Side-chain variants of a nanobody against a probable Fe(2+)-trafficking protein

Target, a probable Fe(2+)-trafficking protein: MARTVQCIKLGKEAEGLDFPPYPGELGKRIFENVSKEAWAGWLKHQTMLVNENRLNLADARARQYLARQMEQHFFGGGADAAAGYVPPSA

Starting binder, a nanobody (VHH): EVQLVESGGGLVQPGGSLRLSCAASGFDLLLGIMSWVRQAPGKGLEWIGRIYMYGGTDYNPSLQSLVTISRDNSKNTLYLQMNSLRAEDTATYYCAREDPTRRSGYDYWGQGTTVTVSS

This is the structural model for those sequences.
């Protein structure tokens, strides 16, 4: 039986993830509050962030950036627009 | 197409160390959730540990002092460093990609590499 969560991103009850996708408290929050559909949306957004910012994931700062962006994406509405991030020209 | 190929297994003495490799193709390891899993002869699967998409790791508590998971982004290769090996560590070792949206948890597996710990 698939578990459901009140998905904070979709604003409705939806099928939740099968295990926490990230360690620690943030991973627990995501597991408890983010649906499979919303998670797929984050993965697409993550790919865009990596490509547009040419992130080097061997760099700890890039990994920290993505972790912050993930938290803001689910729990901190509008952070990309408010955080002083400037997309690459295009 | 996604492929995972383990290597680096072999015969090692008790107390020794060994580093296993998992070469990935068809996807970027940096953006995946990957696990190492082992199966001793005649036994079930035992989860060793996981590396998350941004580099955080999580380990089986019974093994965490003996193993380290890492990856080399330039080679798209996952590693398992094992230390202080004992006979009970004799097993076939697999890398696998995890998908938190699947009930089984794993969507791709390698063929395995065999480690034998014997004097």
């Amino acid at each position: 039986m698939a578990r459901t969560v009140q998905c904070i991103k979709l604003g409705k009850e939806a099928e939740g993830l099968d295990f926490p996708p990230y360690p620690g408290e943030l991973g627990k929050r995501i597991f408890e509050n983010v649906s499979k559909e919303a998670w797929a949306g984050w993965l697409k957004h993550q790919t865009m962030l990596v490509n547009e910012n040419r992130l080097n994931l061997a760099d700890a700062r890039a990994r920290q950036y993505l972790a912050r962006q993930m938290e803001q994406h689910f729990f901190g509405g509008g952070a990309d627009a408010a955080a002083g991030y400037v997309p690459p020209s295009a | 197409e996604v492929q995972l190929v383990e290597s680096g297994g072999g015969l090692v003495q008790p107390g020794g160390s060994l580093r296993l490799s998992c070469a990935a193709s068809g996807f970027d390891l940096l953006l995946g959730i990957m696990s190492w899993v082992r199966q001793a002869p005649g036994k079930g699967l035992e989860w060793i540990g996981r590396i998350y998409m941004y580099g955080g790791t999580d380990y089986n508590p019974s093994l965490q002092s003996l193993v380290t998971i890492s990856r080399d982004n330039s080679k798209n290769t996952l590693y398992l460093q094992m230390n202080s090996l004992r006979a009970e560590d004799t097993a076939t070792y697999y890398c696998a990609r995890e998908d938190p949206t699947r009930r089984s948890g794993y969507d791709y597996w390698g063929q395995g590499t065999t480690v034998t710990v014997s004097s």

The site on the target combined a proline-rich loop from L17 to P23, a helical surface from K36 to V50, a loop bearing L57 and A58, and a helical stretch from R63 to M70. The nanobody approached it mainly through its three binding loops, CDR1, CDR2 and CDR3. Numbering runs sequentially along each chain and follows no antibody scheme. All structures and effects were computed, and none was confirmed by experiment. Each variant was ranked against the parent sequence, meaning the best design up to that point.

1. According to the structural model, Y52M in CDR2 together with R103K in CDR3 decreased binding. Y52 had rested against target P21, Y22 and P23, and the backbone of R103 had hydrogen-bonded to target D18. The variant could not be placed with confidence. Since lysine offers the same backbone, the missing ring seemed the likelier cause, although the trial did not separate the edits.

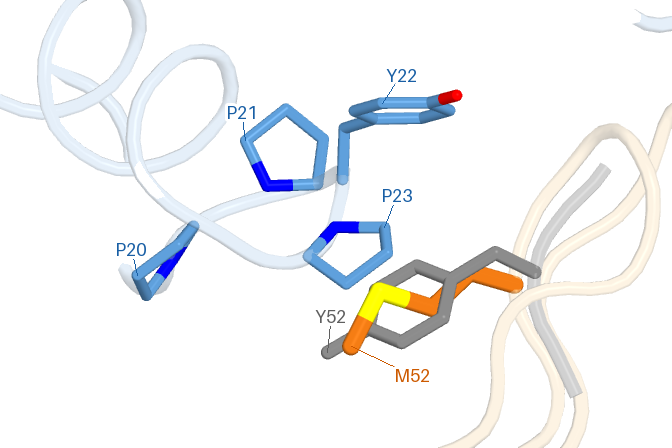
Y52M is shown with the old side chain in gray, the new one in orange, and target P20, P21, Y22 and P23 in blue. Dashes in these pictures mark polar contacts in a single prediction; some don't hold up in repeat predictions, and the text doesn't count them.

2. In the prediction, L31N in CDR1 with D99W in CDR3 rendered the binder less sticky toward the target. L31 had made a hydrophobic contact with target L57, while D99 had only grazed target F19. No reliable bound arrangement emerged. A polar amide beside leucine, a bulky indole within CDR3, or both may have been responsible.

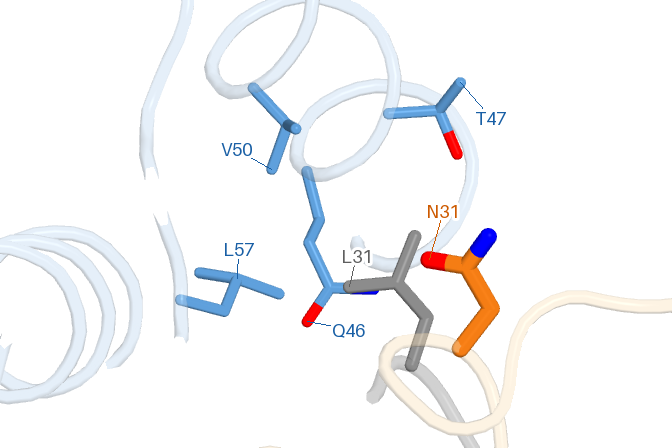
L31N is overlaid on the parent's pose, near target Q46, T47, V50 and L57.

3. The CDR3 edit R102Y was predicted to make a worse binder. R102 had made only slight contact with target D18, and the variant's position on the target was uncertain. Arginine may have supplied an attraction to that aspartate, which needs no close packing and which neutral tyrosine could not replace.

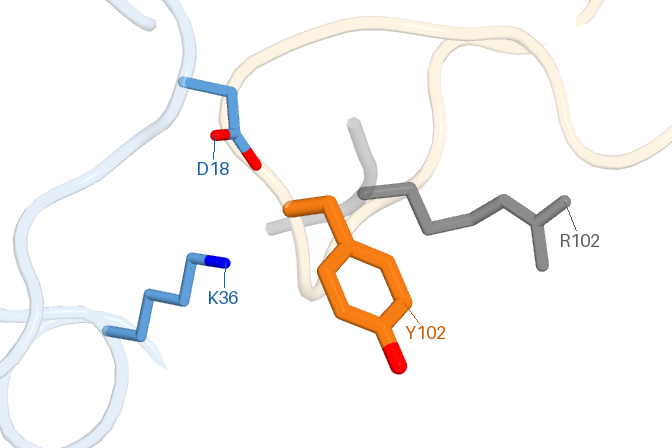
R102Y is overlaid on the parent's pose, with target D18 and K36.

4. In comparison to the parent sequence, the binder carrying Y52N showed a predicted loss of affinity. The model found no convincing fit once the ring against target P21, Y22 and P23 was gone. Proline rings stack well on aromatic faces, and a small polar asparagine probably offered too little such surface.

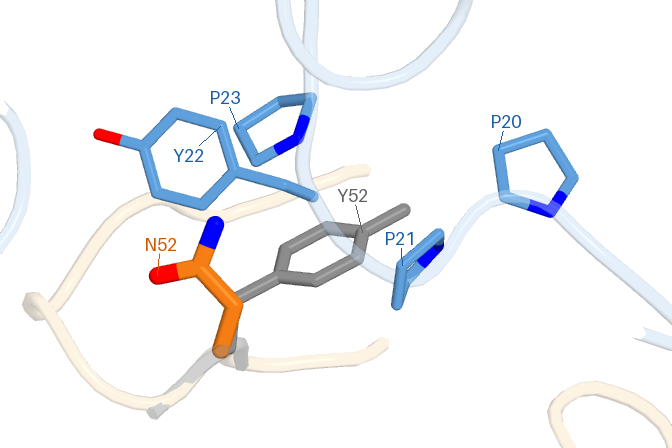
Y52N is superimposed on the parent's pose, beside target P20 through P23.

5. According to the structural model, Y54E in CDR2 combined with P100I in CDR3 decreased binding. Y54 had nestled among target Y22, Q46, L66, A67 and M70, hydrogen-bonding to Q46 and, through its backbone, to target R63. P100 had lain against target F19, P21 and W39, with a backbone-to-backbone hydrogen bond to target D18. The variant had no dependable placement, which could reflect a charge in a largely nonpolar pocket, the loss of proline's rigidity, or both.

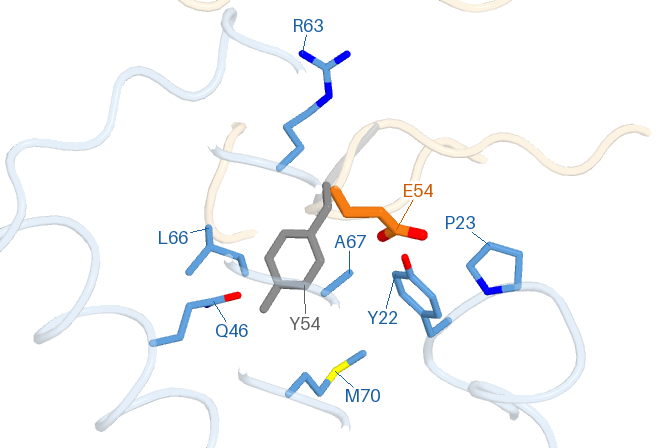
Y54E is overlaid on the parent's pose, among target Y22, Q46, R63, L66, A67 and M70.

6. As modelled, Y54S with the CDR3 edit G105W made the binder less sticky. Y54 had occupied the pocket by target Q46 and M70, and G105 had just brushed target F19. The new complex was too uncertain to read. Serine may have left the pocket empty, or tryptophan may have crowded its loop.

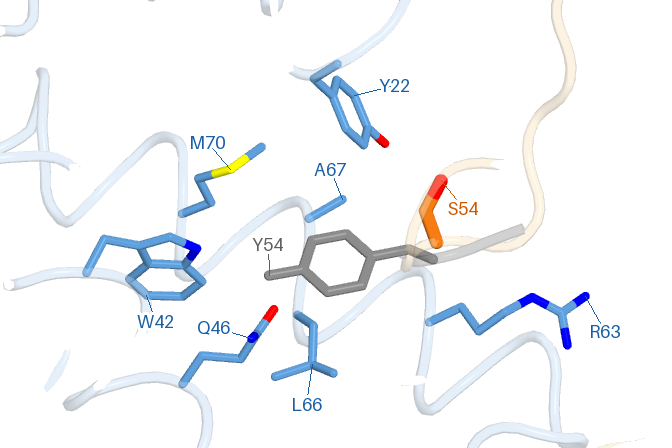
Y54S is superimposed on the parent's pose, among target Y22, W42, Q46, L66 and M70.

7. The pair L31V and Y54K was predicted to give a poorer binder. No trustworthy pose was obtained. Valine shortened the side chain that had reached target L57, and lysine put a flexible, charged chain in place of the ring by target L66 and M70. The share of each edit remained unknown.

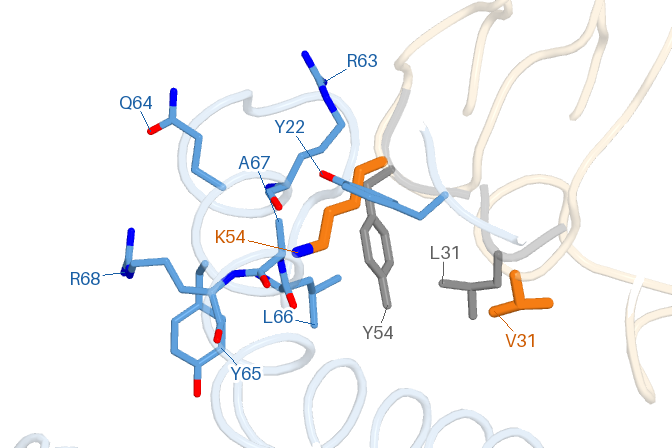
Y54K and L31V are overlaid on the parent's pose, with target Y22 and R63 through R68.

8. Compared with the parent sequence, the binder carrying Y54L alone showed a loss of computed affinity. It could not be confidently positioned either. Leucine kept the hydrophobic character but lacked the flat ring and the hydroxyl for bonding to target Q46, suggesting that this pocket needed more than a greasy side chain.

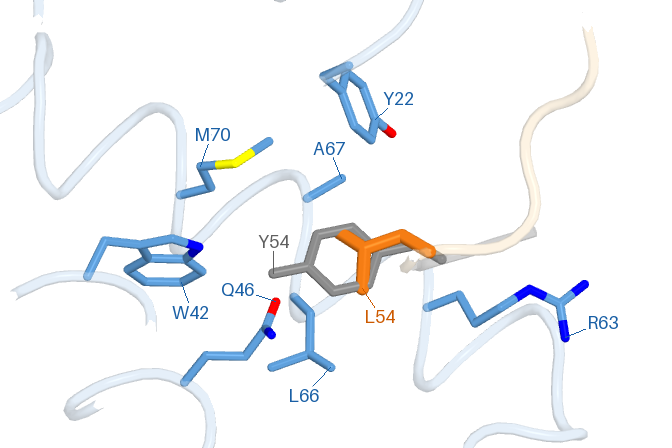
Y54L is shown among target Y22, W42, Q46, R63, L66, A67 and M70.

9. According to the structural model, R103Y left binding essentially unaffected. Tyrosine made the same backbone hydrogen bond to target D18 as arginine had. A contact made through the main chain can tolerate very different side chains, which probably explained the result. The edit was not kept, and the starting design remained the parent sequence.

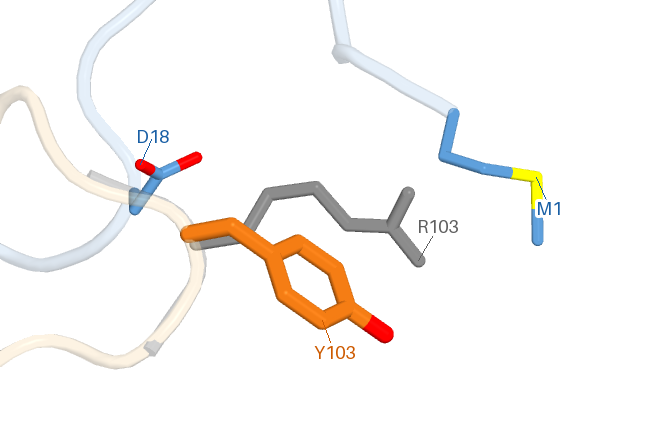
R103Y is shown with target M1 and D18.

10. In the prediction, the CDR1 edit L30M rendered the binder stickier toward the target. L30 had leaned on target L57, and methionine preserved that contact while also reaching target R63. Its longer, unbranched chain plausibly suited the span between the two. L30M was carried into the parent sequence.

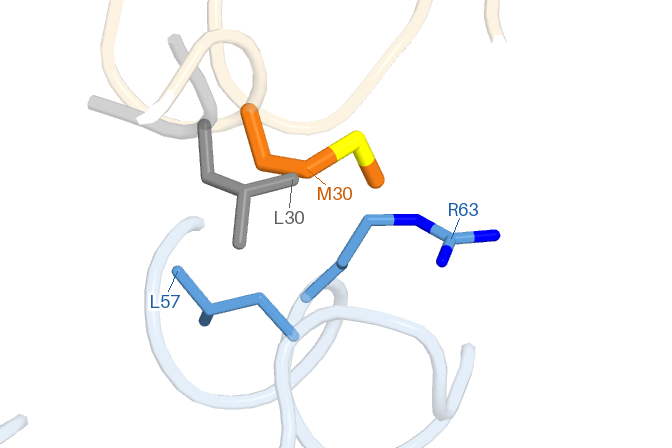
L30M is shown beside target L57 and R63.

11. G105A was predicted to yield a worse binder. Glycine had lightly touched target F19, whereas alanine held no steady contact. Elsewhere, binder Y54 lost its backbone hydrogen bond to target R63, and binder P100 lost contact with target W39. Even a methyl group may have been enough to shift CDR3 and the seating of the binder.

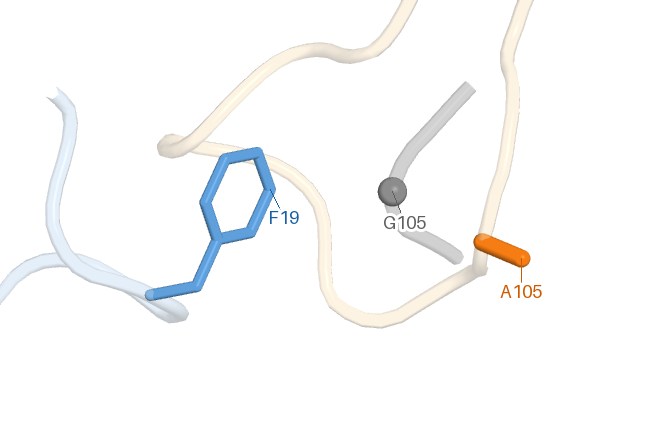
G105A is shown with target F19.

12. In comparison to the parent sequence, the binder carrying Y52W showed a predicted gain in affinity. Tryptophan met the same target residues, P21, Y22 and P23, and its broader ring probably covered them more fully. The gain came despite losing the contact of binder P100 with target L17 and the backbone hydrogen bond from binder R103 to target D18. Y52W joined L30M in the parent sequence.

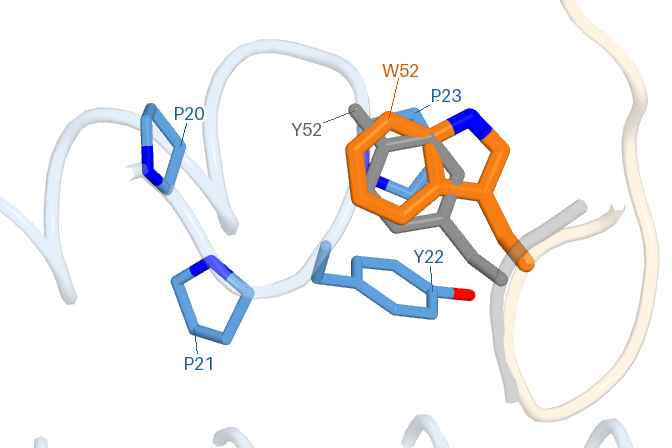
Y52W is shown against target P20, P21, Y22 and P23.

13. According to the structural model, T101N in CDR3 decreased binding. Both threonine and asparagine lay against target K36 and made a backbone hydrogen bond to it, so the contacts did not explain the difference. Threonine's branched side chain may have better supported the shape of the loop.

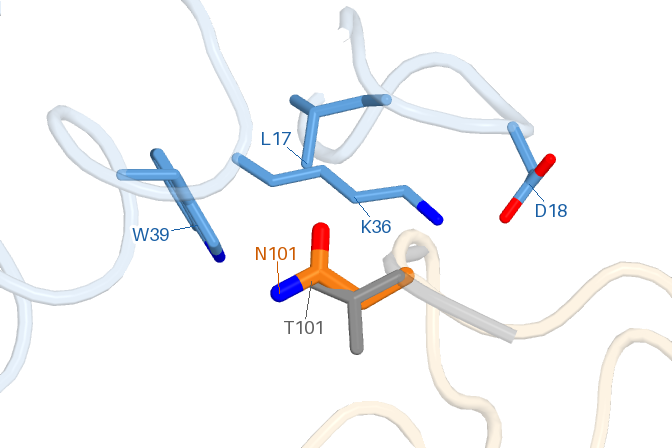
T101N is shown with target L17, D18, K36 and W39.

14. As modelled, G105Y rendered the binder far less sticky. Yet tyrosine settled against target F19, which glycine had only skimmed, and binder R103 regained its backbone hydrogen bond to target D18. These contacts could not account for the large loss. Strain in CDR3 was a possible cause, since glycine permits backbone angles that are costly for other residues.

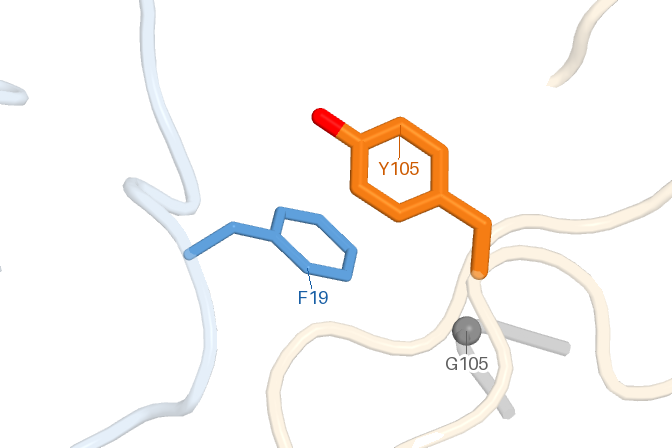
G105Y is shown beside target F19.

15. G105T was predicted to make a much worse binder. With threonine replacing the glycine near target F19, the model no longer settled on a clear binding mode. Small, aromatic and branched replacements had each fared worse, which pointed to a need for glycine's flexibility or minimal size.

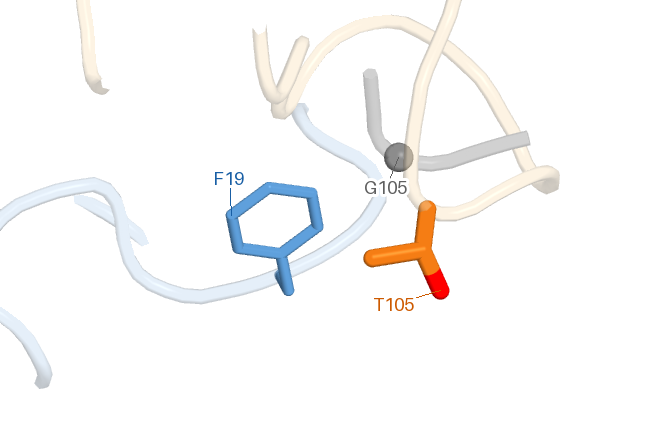
G105T is shown with target F19.

16. Relative to the parent sequence, the binder carrying D28I and G32R, both in CDR1, showed a large gain in predicted affinity. Position 28 only grazed target L57 before and after, and R32 brushed target L43 where glycine had made no steady contact. The clearer changes lay elsewhere: binder L31 gained a backbone hydrogen bond to target Q46, and binder P100 recovered its contact with target L17. The pair may have reseated the loops, but neither edit could be credited alone. Both were carried forward.

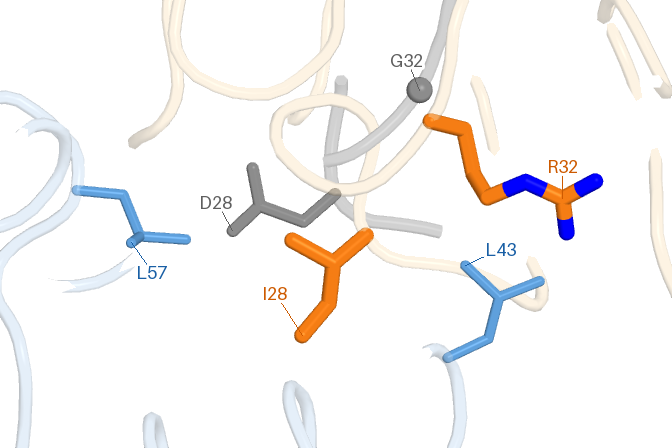
D28I and G32R are shown with target L43 and L57.

17. According to the structural model, W52F decreased binding. Phenylalanine still lay against target P21, Y22 and P23, so the partners were unchanged. Tryptophan had also outranked tyrosine, which had outranked asparagine, a pattern consistent with a preference for a broad aromatic face. W52 was retained.

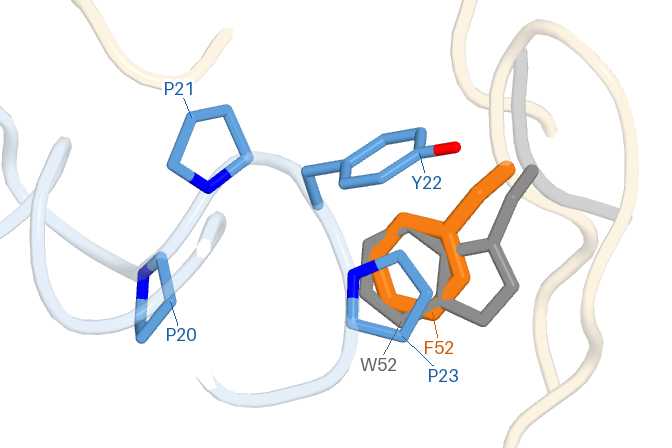
W52F is shown against target P20, P21, Y22 and P23.

The best design of the series carried D28I, L30M, G32R and Y52W. It had a confidently modelled interface and was predicted to bind far better than the start.

Final binder: EVQLVESGGGLVQPGGSLRLSCAASGFILMLRIMSWVRQAPGKGLEWIGRIWMYGGTDYNPSLQSLVTISRDNSKNTLYLQMNSLRAEDTATYYCAREDPTRRSGYDYWGQGTTVTVSS

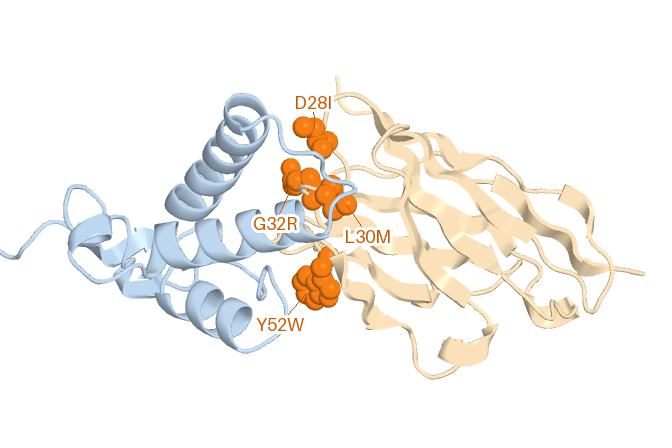
The whole final complex is shown with the target in pale blue, the binder in pale orange, and the side chains that differ from the start as orange spheres.

Against this target, the predictions favored aromatic anchors in CDR2: tryptophan at 52 across target P21 to P23, and tyrosine at 54 in the pocket by target L66, A67 and M70, where it ended up hydrogen-bonded to target W42 and Q46. In CDR1 they favored methionine at 30, spanning target L57 and R63, and I28 with R32 as a pair, while the retained L31 lay against target Q46, V50 and L57. In CDR3, P100 rested on target L17, F19, P21 and W39 amid backbone hydrogen bonds to target D18 and K36. The preferred residues around it were threonine at 101, arginine at 102 and glycine at 105, whereas 103 accepted either arginine or tyrosine.

The predictions disfavored smaller or nonaromatic residues at binder position 52, every variant that replaced Y54, and every side chain tried at 105, even one that added contact with the target.